Minibinder design against an NmrA-like family protein from Alphaproteobacteria

Target sequence: MNTLYEMEQGLKAQSIPYSVIRAAYYMSNWDMMIEPAQKDGVVPTMYPADLKIPMVAPTDLGAIAAELLKEPVERTDIHYVEGPERYSSADVAQAFASALGKPVKPVVTPRDRWKATYLKLGFSEPAARSYARMTGVSVDGDFEIPDDPIRGNITLQAYVDALCSRS

Starting binder: NNLTLDELKDKRIYIENPFDDDDGDPDREVIIARLKQMITILGFQKEALEGEGNKEAVKVVKRQLKFLRKLLKKAEAEQ

Here is the predicted structure of the unmutated complex.
Amino acid sequence: MNTLYEMEQGLKAQSIPYSVIRAAYYMSNWDMMIEPAQKDGVVPTMYPADLKIPMVAPTDLGAIAAELLKEPVERTDIHYVEGPERYSSADVAQAFASALGKPVKPVVTPRDRWKATYLKLGFSEPAARSYARMTGVSVDGDFEIPDDPIRGNITLQAYVDALCSRS
Amino acid sequence: NNLTLDELKDKRIYIENPFDDDDGDPDREVIIARLKQMITILGFQKEALEGEGNKEAVKVVKRQLKFLRKLLKKAEAEQ
């Protein structure tokens, strides 16, 4: 029995209103790319290099969640939260290039190699299948894209600069 | 165990990933990853509220973090 699933179903069944934050692609998902960017000048990516998607820093999510917690909630509502702009994997590679002072380029993993890539990262076969399906949702655009999201303040460049300065 | 009404009253904010597939019962490893992400974000939420000196809101988030960490330990132990 999935305990997170039980919590989600309990929230949906309750009569008490609550706020939903619909996040974007977490900028922290790129954290593990610092090593291949430093060593090999590459950012491996599942996305087509020029496909822009919404991305958000987890610290922006925390700050916005703090603001929402302080507000009365009279009915359940949905808040889409993104970073300041939408970004591509090419933008990520450029952010690493600027932060590291060296050339960095995206290296696109074709869809028929996604599951194998997740297996190589150490996921079980069922988890690798789940992540490949989730990746397909994001690449195919099978998610809602709002016109007027709440925008965080942390740019992709600022996020990557901070990440690289911690090493 | 079902969540109590008191636990749900403190959970006023739910963070949803729009990229999730819709087959409804994700793998345990995916659930563990989602719990870790939620704990991280609520940690930043707590830091923001601490910086404002909002002690009551910090108490709410601390309770939510304690609950999520308990869920994470349960999920990891059942592997």
């Amino acid at each position: 029995m999935n305990t997170l699933y039980e919590m989600e179903q309990g929230l949906k069944a309750q009569s008490i209103p609550y706020s939903v934050i619909r996040a974007a692609y977490y900028m922290s998902n790129w954290d593990m790319m610092i090593e291949p960017a430093q060593k090999d000048g590459v950012v491996p990516t599942m996305y087509p290099a020029d496909l822009k998607i919404p991305m958000v820093a987890p610290t922006d999510l925390g700050a916005i969640a703090a603001e929402l917690l302080k507000e009365p909630v009279e009915r359940t509502d949905i808040h889409y939260v993104e970073g300041p702009e939408r970004y591509s994997s090419a933008d990520v590679a450029q952010a690493f290039a600027s932060a590291l002072g060296k050339p960095v380029k995206p290296v696109v993993t074709p869809r028929d190699r996604w599951k194998a890539t997740y297996l190589k990262l150490g996921f079980s076969e069922p988890a690798a299948r789940s992540y490949a399906r989730m990746t397909g949702v994001s690449v195919d655009g099978d998610f809602e894209i709002p016109d007027d999201p709440i925008r965080g303040n942390i740019t992709l460049q600022a996020y990557v600069d901070a990440l690289c300065s911690r090493s | 165990n079902n969540l109590t009404l008191d636990e749900l009253k403190d959970k006023r904010i739910y963070i949803e990933n729009p990229f999730d597939d819709d087959d409804g019962d994700p793998d345990r490893e995916v659930i563990i990853a989602r719990l870790k992400q939620m704990i991280t974000i609520l940690g930043f939420q707590k830091e923001a509220l601490e910086g404002e000196g909002n002690k009551e809101a910090v108490k709410v988030v601390k309770r939510q973090l304690k609950f999520l960490r308990k869920l994470l330990k349960k999920a990891e132990a059942e592997q």

All structures and binding outcomes here were predicted by a model, not measured.

The first candidate combined two binder loop swaps, F19Y and N54F. F19 had packed on target Y25, S138 and F143, while N54 only grazed target K70. The modeled complex suggested that the pair loosened binding, so the starting binder remained the working design. Y19 added target A24 and F54 lay against K70, but these extra contacts did not explain the loss, and neither swap could be singled out.

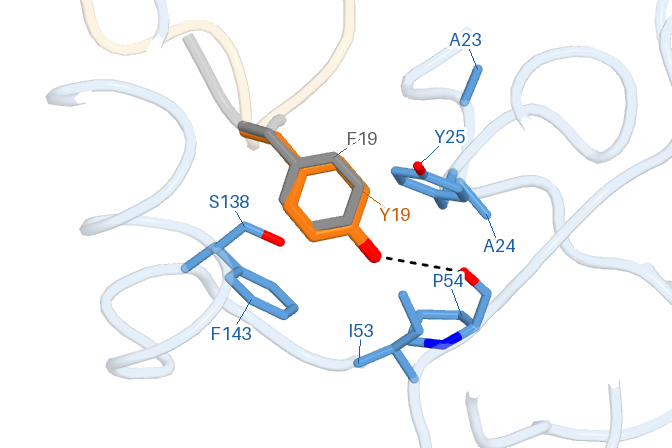
F19Y near target Y25, S138 and F143, with the old side chain gray, the new one orange and target residues blue. Throughout, dashed lines are the polar contacts of just the one model drawn; some don't hold up in repeat predictions, and the text doesn't count them.

Next came E16R in the binder's strand and G24P in the following loop. E16 had packed on target V20 and formed a salt bridge with target R22, and G24 had brushed target Y5. In simulations, this candidate was predicted to bind about as favorably as the working design and was not kept. R16 retained the backbone hydrogen bonds and paired with target E8, so one salt bridge may have replaced another. P24 packed on Y5.

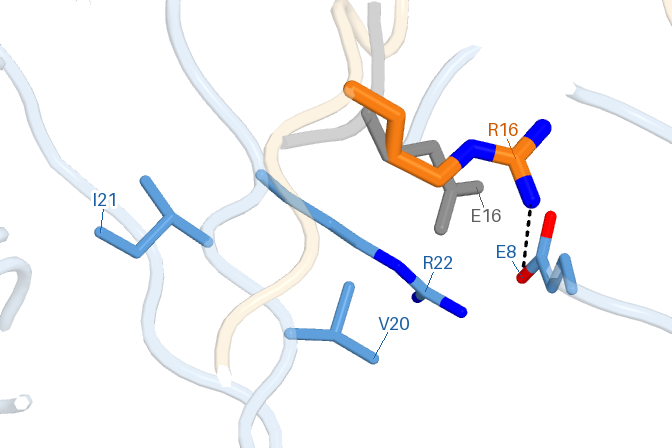
E16R with target E8, V20, I21 and R22.

L8H and V61Y changed the binder's first and third helices, where L8 had rested on target G10 and V61 had lightly touched target L69. The result was likely a far poorer binder and was dropped. The model could not place it reliably on the target, leaving no contacts to interpret. A more polar residue at 8 or a bulky ring at 61 could have been responsible.

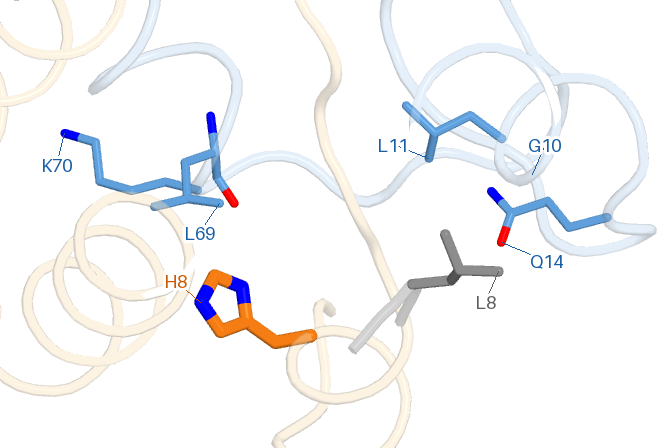
L8H, overlaid on the earlier design's pose, near target G10, L11 and Q14.

Q45A lay in the binder's second helix, where glutamine had packed on target G62, A65 and A66 and hydrogen-bonded to the A65 backbone. Taken alone, the swap was predicted to tighten binding, and it entered the working design. Alanine gave up the hydrogen bond but kept the packing, and binder L49 and V61 now packed on target L69. A small side chain probably let the helix settle against this flat patch of glycine and alanines.

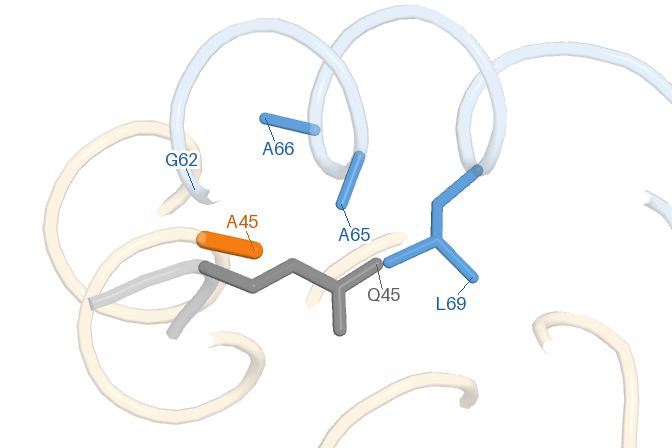
Q45A facing target G62, A65, A66 and L69.

R12W altered a binder strand residue that had met the target through backbone hydrogen bonding to S19. The modeled complex suggested no real change in binding, and the swap was set aside. Tryptophan preserved that pairing and added packing on target M7 and L11, apparently to little benefit.

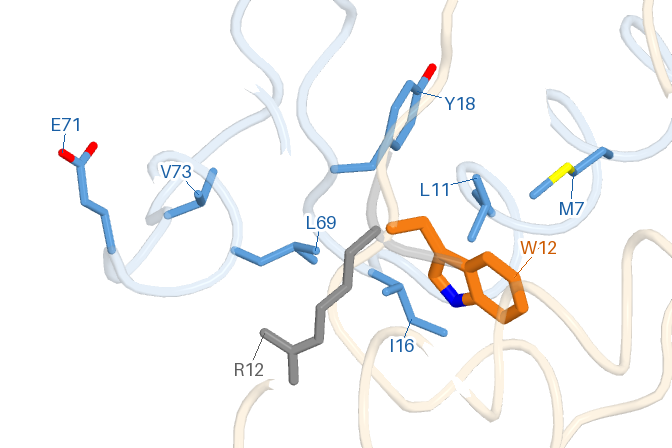
R12W near target M7, L11 and Y18.

L49K replaced a leucine in the binder's second helix that had packed on target A66, L69 and K70. In simulations, the variant was computed to bind far less favorably, so leucine stayed. Lysine gained a salt bridge with target E67 and a hydrogen bond to the A66 backbone, but lost L69 and sat near the like charge of K70. Binder A45 also came off target A65. The polar gains probably could not repay the repulsion and lost hydrophobic packing.

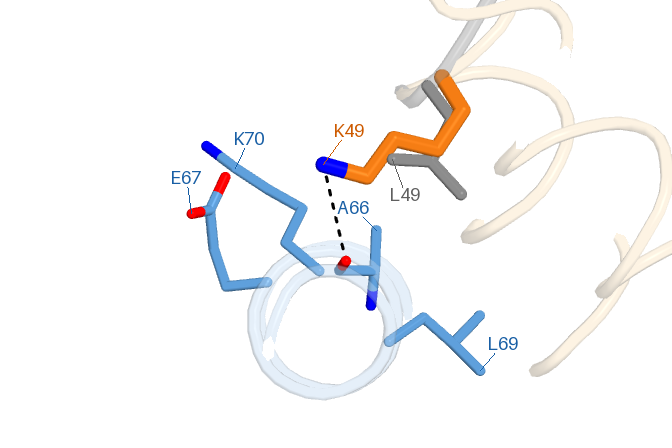
L49K among target A66, E67, L69 and K70.

R12S returned to the strand arginine whose backbone had paired with target S19. This candidate was likely on par with the working design and was not adopted. Serine kept the pairing and extended it to target P17. With arginine, tryptophan and serine faring alike, the position seemed to contribute mainly through its backbone.

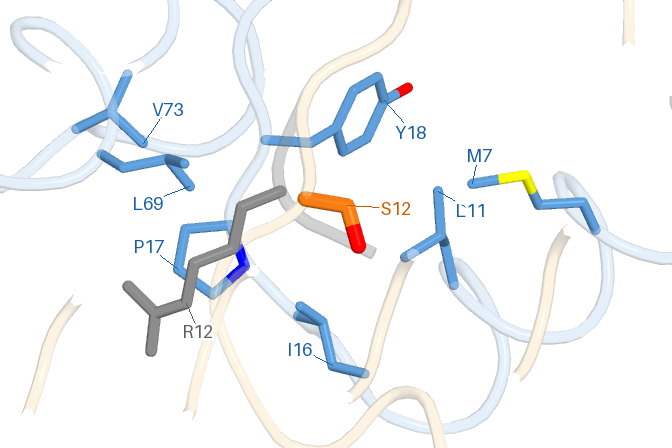
R12S near target I16, P17 and Y18.

E29I and I41M both fell in the binder's second helix. E29 had hydrogen-bonded to target S124 and packed on A127, while I41 had packed on target Y26 and L61. Taken together, the swaps were expected to weaken binding, and both were discarded. I29 reached target Y131 but could not bond to S124, and M41 left Y26 for target I21 and A65. Binder E16 also lost its backbone bond to target A23. Either swap might have caused the decline.

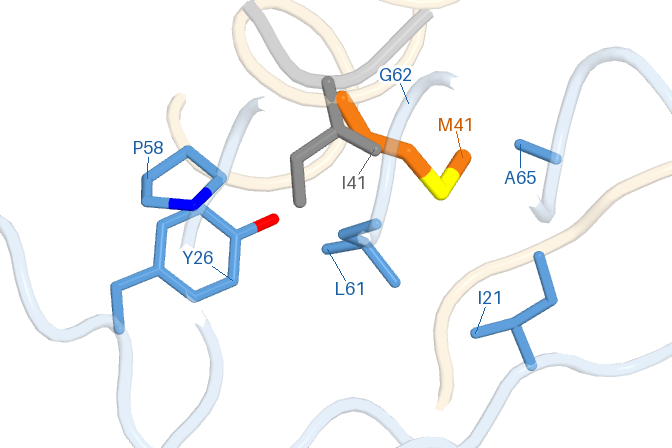
I41M with target I21, Y26, L61 and A65.

L8W enlarged a residue in the binder's first helix that was then packing on target L11. The modeled complex suggested unchanged binding, and leucine was retained. Tryptophan spread across target G10, L11 and Q14, so the site appeared to have room for bulk without rewarding it.

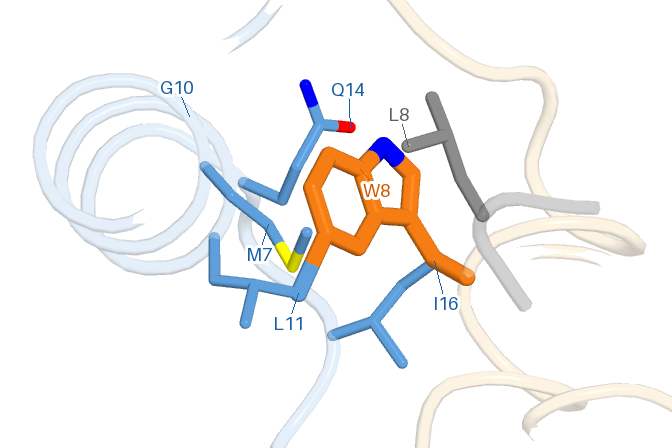
L8W against target G10, L11 and Q14.

R28Q removed a charge from a residue in the binder's second helix that had no persistent target contact. Simulations predicted that the variant would bind as favorably as the working design, which stayed as it was. Glutamine found no lasting partner either, consistent with a position outside the interface.

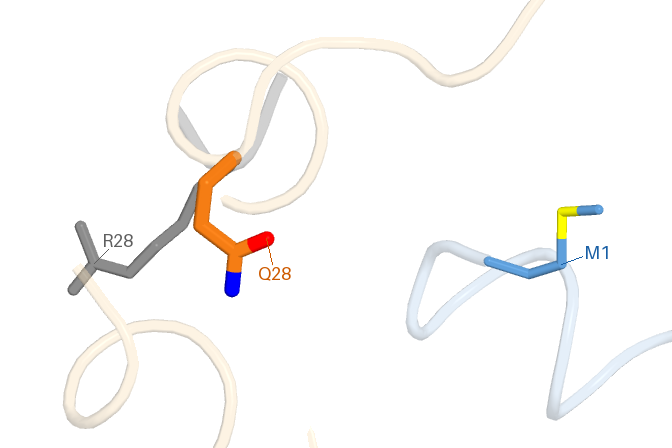
R28Q with target M1.

K11L changed the loop before the binder's strand, where lysine had packed on target M7. It was likely an equivalent binder and was not carried forward. Leucine touched both M7 and L11 of the target, but the added hydrophobic contact seemed to matter little.

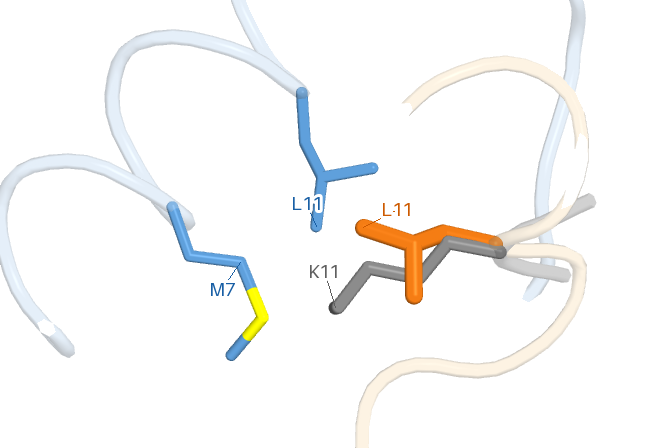
K11L beside target M7 and L11.

P18I and G24P were combined in the loop after the binder's strand. P18 had packed on target A23 and F143, and G24 had barely reached target Y5. As a pair, they were predicted to bind more tightly, and both joined Q45A in the working design. I18 packed on target R22, A23, A24, Y80 and F143 and formed a backbone hydrogen bond with A23, while the P24 backbone bonded to target N2. Unlike proline, isoleucine has a backbone NH to donate, which plausibly extended the strand pairing. Neither swap was tested alone, however, so the gain belonged to the pair.

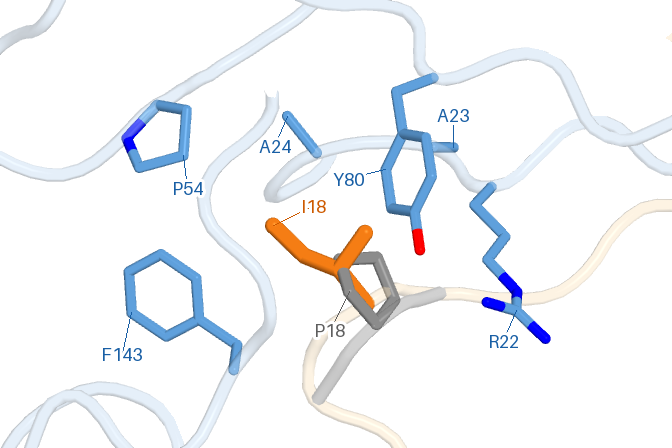
P18I among target R22, A23, A24, Y80 and F143.

I13V shortened a binder strand residue that had packed on target I21, L68 and L69. The modeled complex suggested that binding held steady, and isoleucine stayed. Valine kept those partners and also touched target A65, so either branched hydrophobic residue appeared to suit this patch.

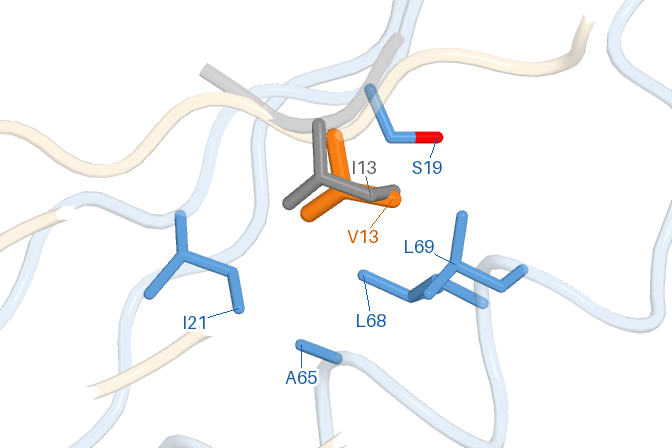
I13V facing target I21, A65, L68 and L69.

I15K put a charge on the same face of the strand, where isoleucine had packed on target I21. In simulations, the variant was predicted to bind less favorably and was dropped. Lysine still touched I21 and hydrogen-bonded to target Y26, but binder N17 lost its bonds to the backbone of target A23 and A24. A long, charged side chain probably fitted this hydrophobic spot poorly and disturbed its neighbors.

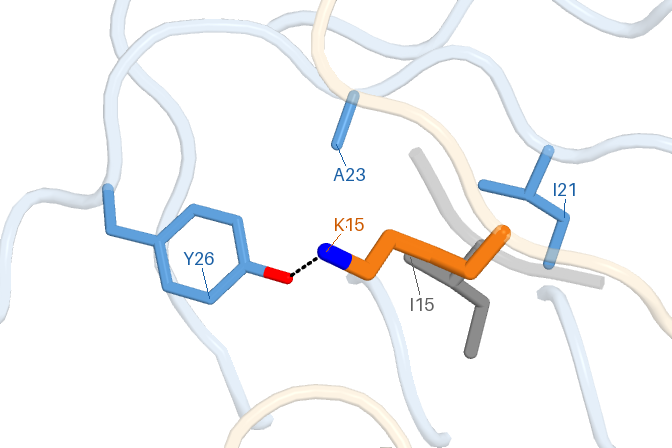
I15K near target I21, A23 and Y26.

F19M replaced the binder loop phenylalanine, which by then packed on target Y25, I53, P54, V137, S138 and F143. The candidate was likely level with the working design and was not kept. Methionine retained all those partners except V137, suggesting that a flexible hydrophobic chain could stand in for the ring.

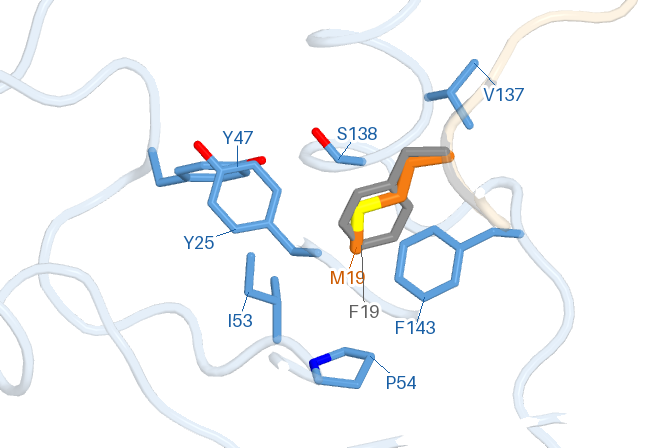
F19M among target Y25, I53, P54, V137 and F143.

F19M was then paired with V61A in the binder's third helix. F19 had filled the site around target Y25 and F143, and V61 had packed on target L69. Taken together, the swaps were expected to leave binding about the same, and neither was adopted. M19 sat as before, while A61 hardly reached L69. Since F19M alone had been neutral, the valine's contact seemed dispensable.

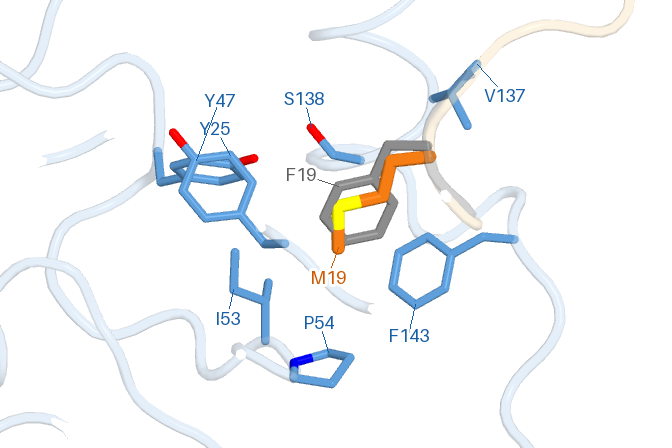
F19M, from the candidate also carrying V61A, near target Y25, S138 and F143.

A45Y placed a large ring in the binder's second helix, where alanine had packed on target G62, A65 and A66. The modeled complex suggested much looser binding, so alanine stayed. Tyrosine lost G62, and binder L49 lost target K70. The ring probably propped the helix away from the target, in keeping with the earlier preference for alanine over glutamine.

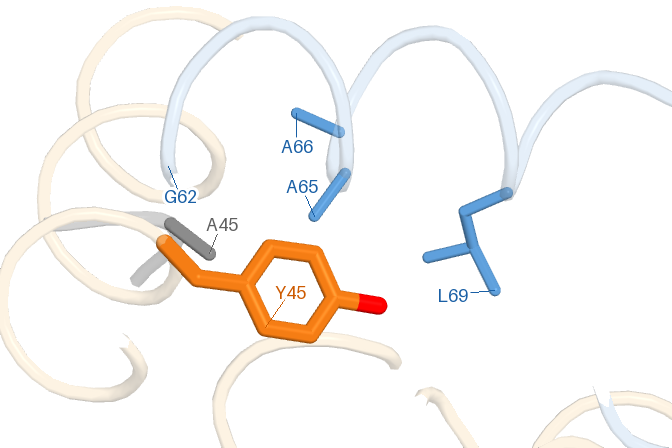
A45Y facing target G62, A65, A66 and L69.

D25N neutralized a binder loop residue that had skimmed target M1 and N2. In simulations, the variant was computed to bind about as favorably as the working design and was set aside. Asparagine only brushed M1, so the charge appeared unimportant here.

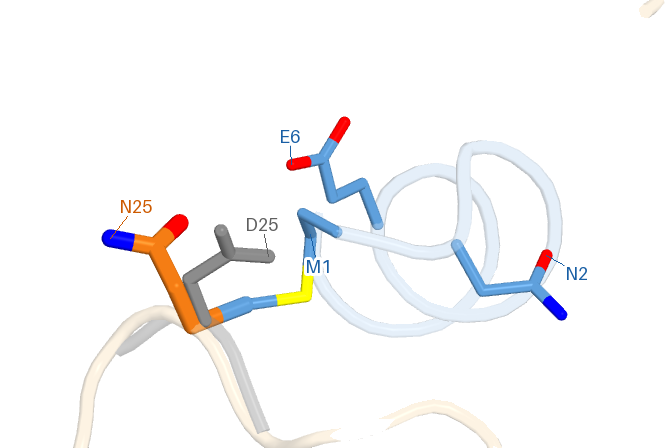
D25N near target M1, N2 and E6.

The best design overall carried P18I, G24P and Q45A and was predicted to bind far better than the starting binder, with a confidently modeled interface.

Final binder: NNLTLDELKDKRIYIENIFDDDDPDPDREVIIARLKQMITILGFAKEALEGEGNKEAVKVVKRQLKFLRKLLKKAEAEQ

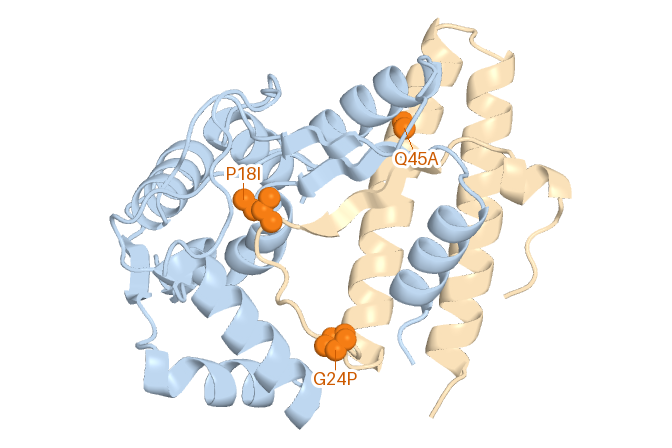
The final complex, with the target pale blue, the binder pale orange and side chains changed from the start as orange spheres.

The predictions favored a binder that paired its strand, from position 12 through 18, with the target backbone from P17 to A23. Side chain identity mattered little at binder 12, whereas branched hydrophobic residues suited 13 and 15, against target I21 and the nearby L68 and L69. Isoleucine at 18, reaching target Y80 and F143, was favored together with proline at 24. Position 19 accepted phenylalanine or methionine against target Y25, I53 and F143.

On the binder's second helix, the predictions favored a small residue at 45, facing target G62, A65 and A66, and leucine at 49, against target L69. E29 and I41 were best retained, although they were only changed together. Single swaps at binder 8, 11, 25 and 28 made little predicted difference. The changes to avoid were bulk at 45 and lysine at 15 or 49, along with the pairs L8H with V61Y and F19Y with N54F. Extra contacts alone often brought no predicted gain, especially when a new polar bond displaced hydrophobic packing.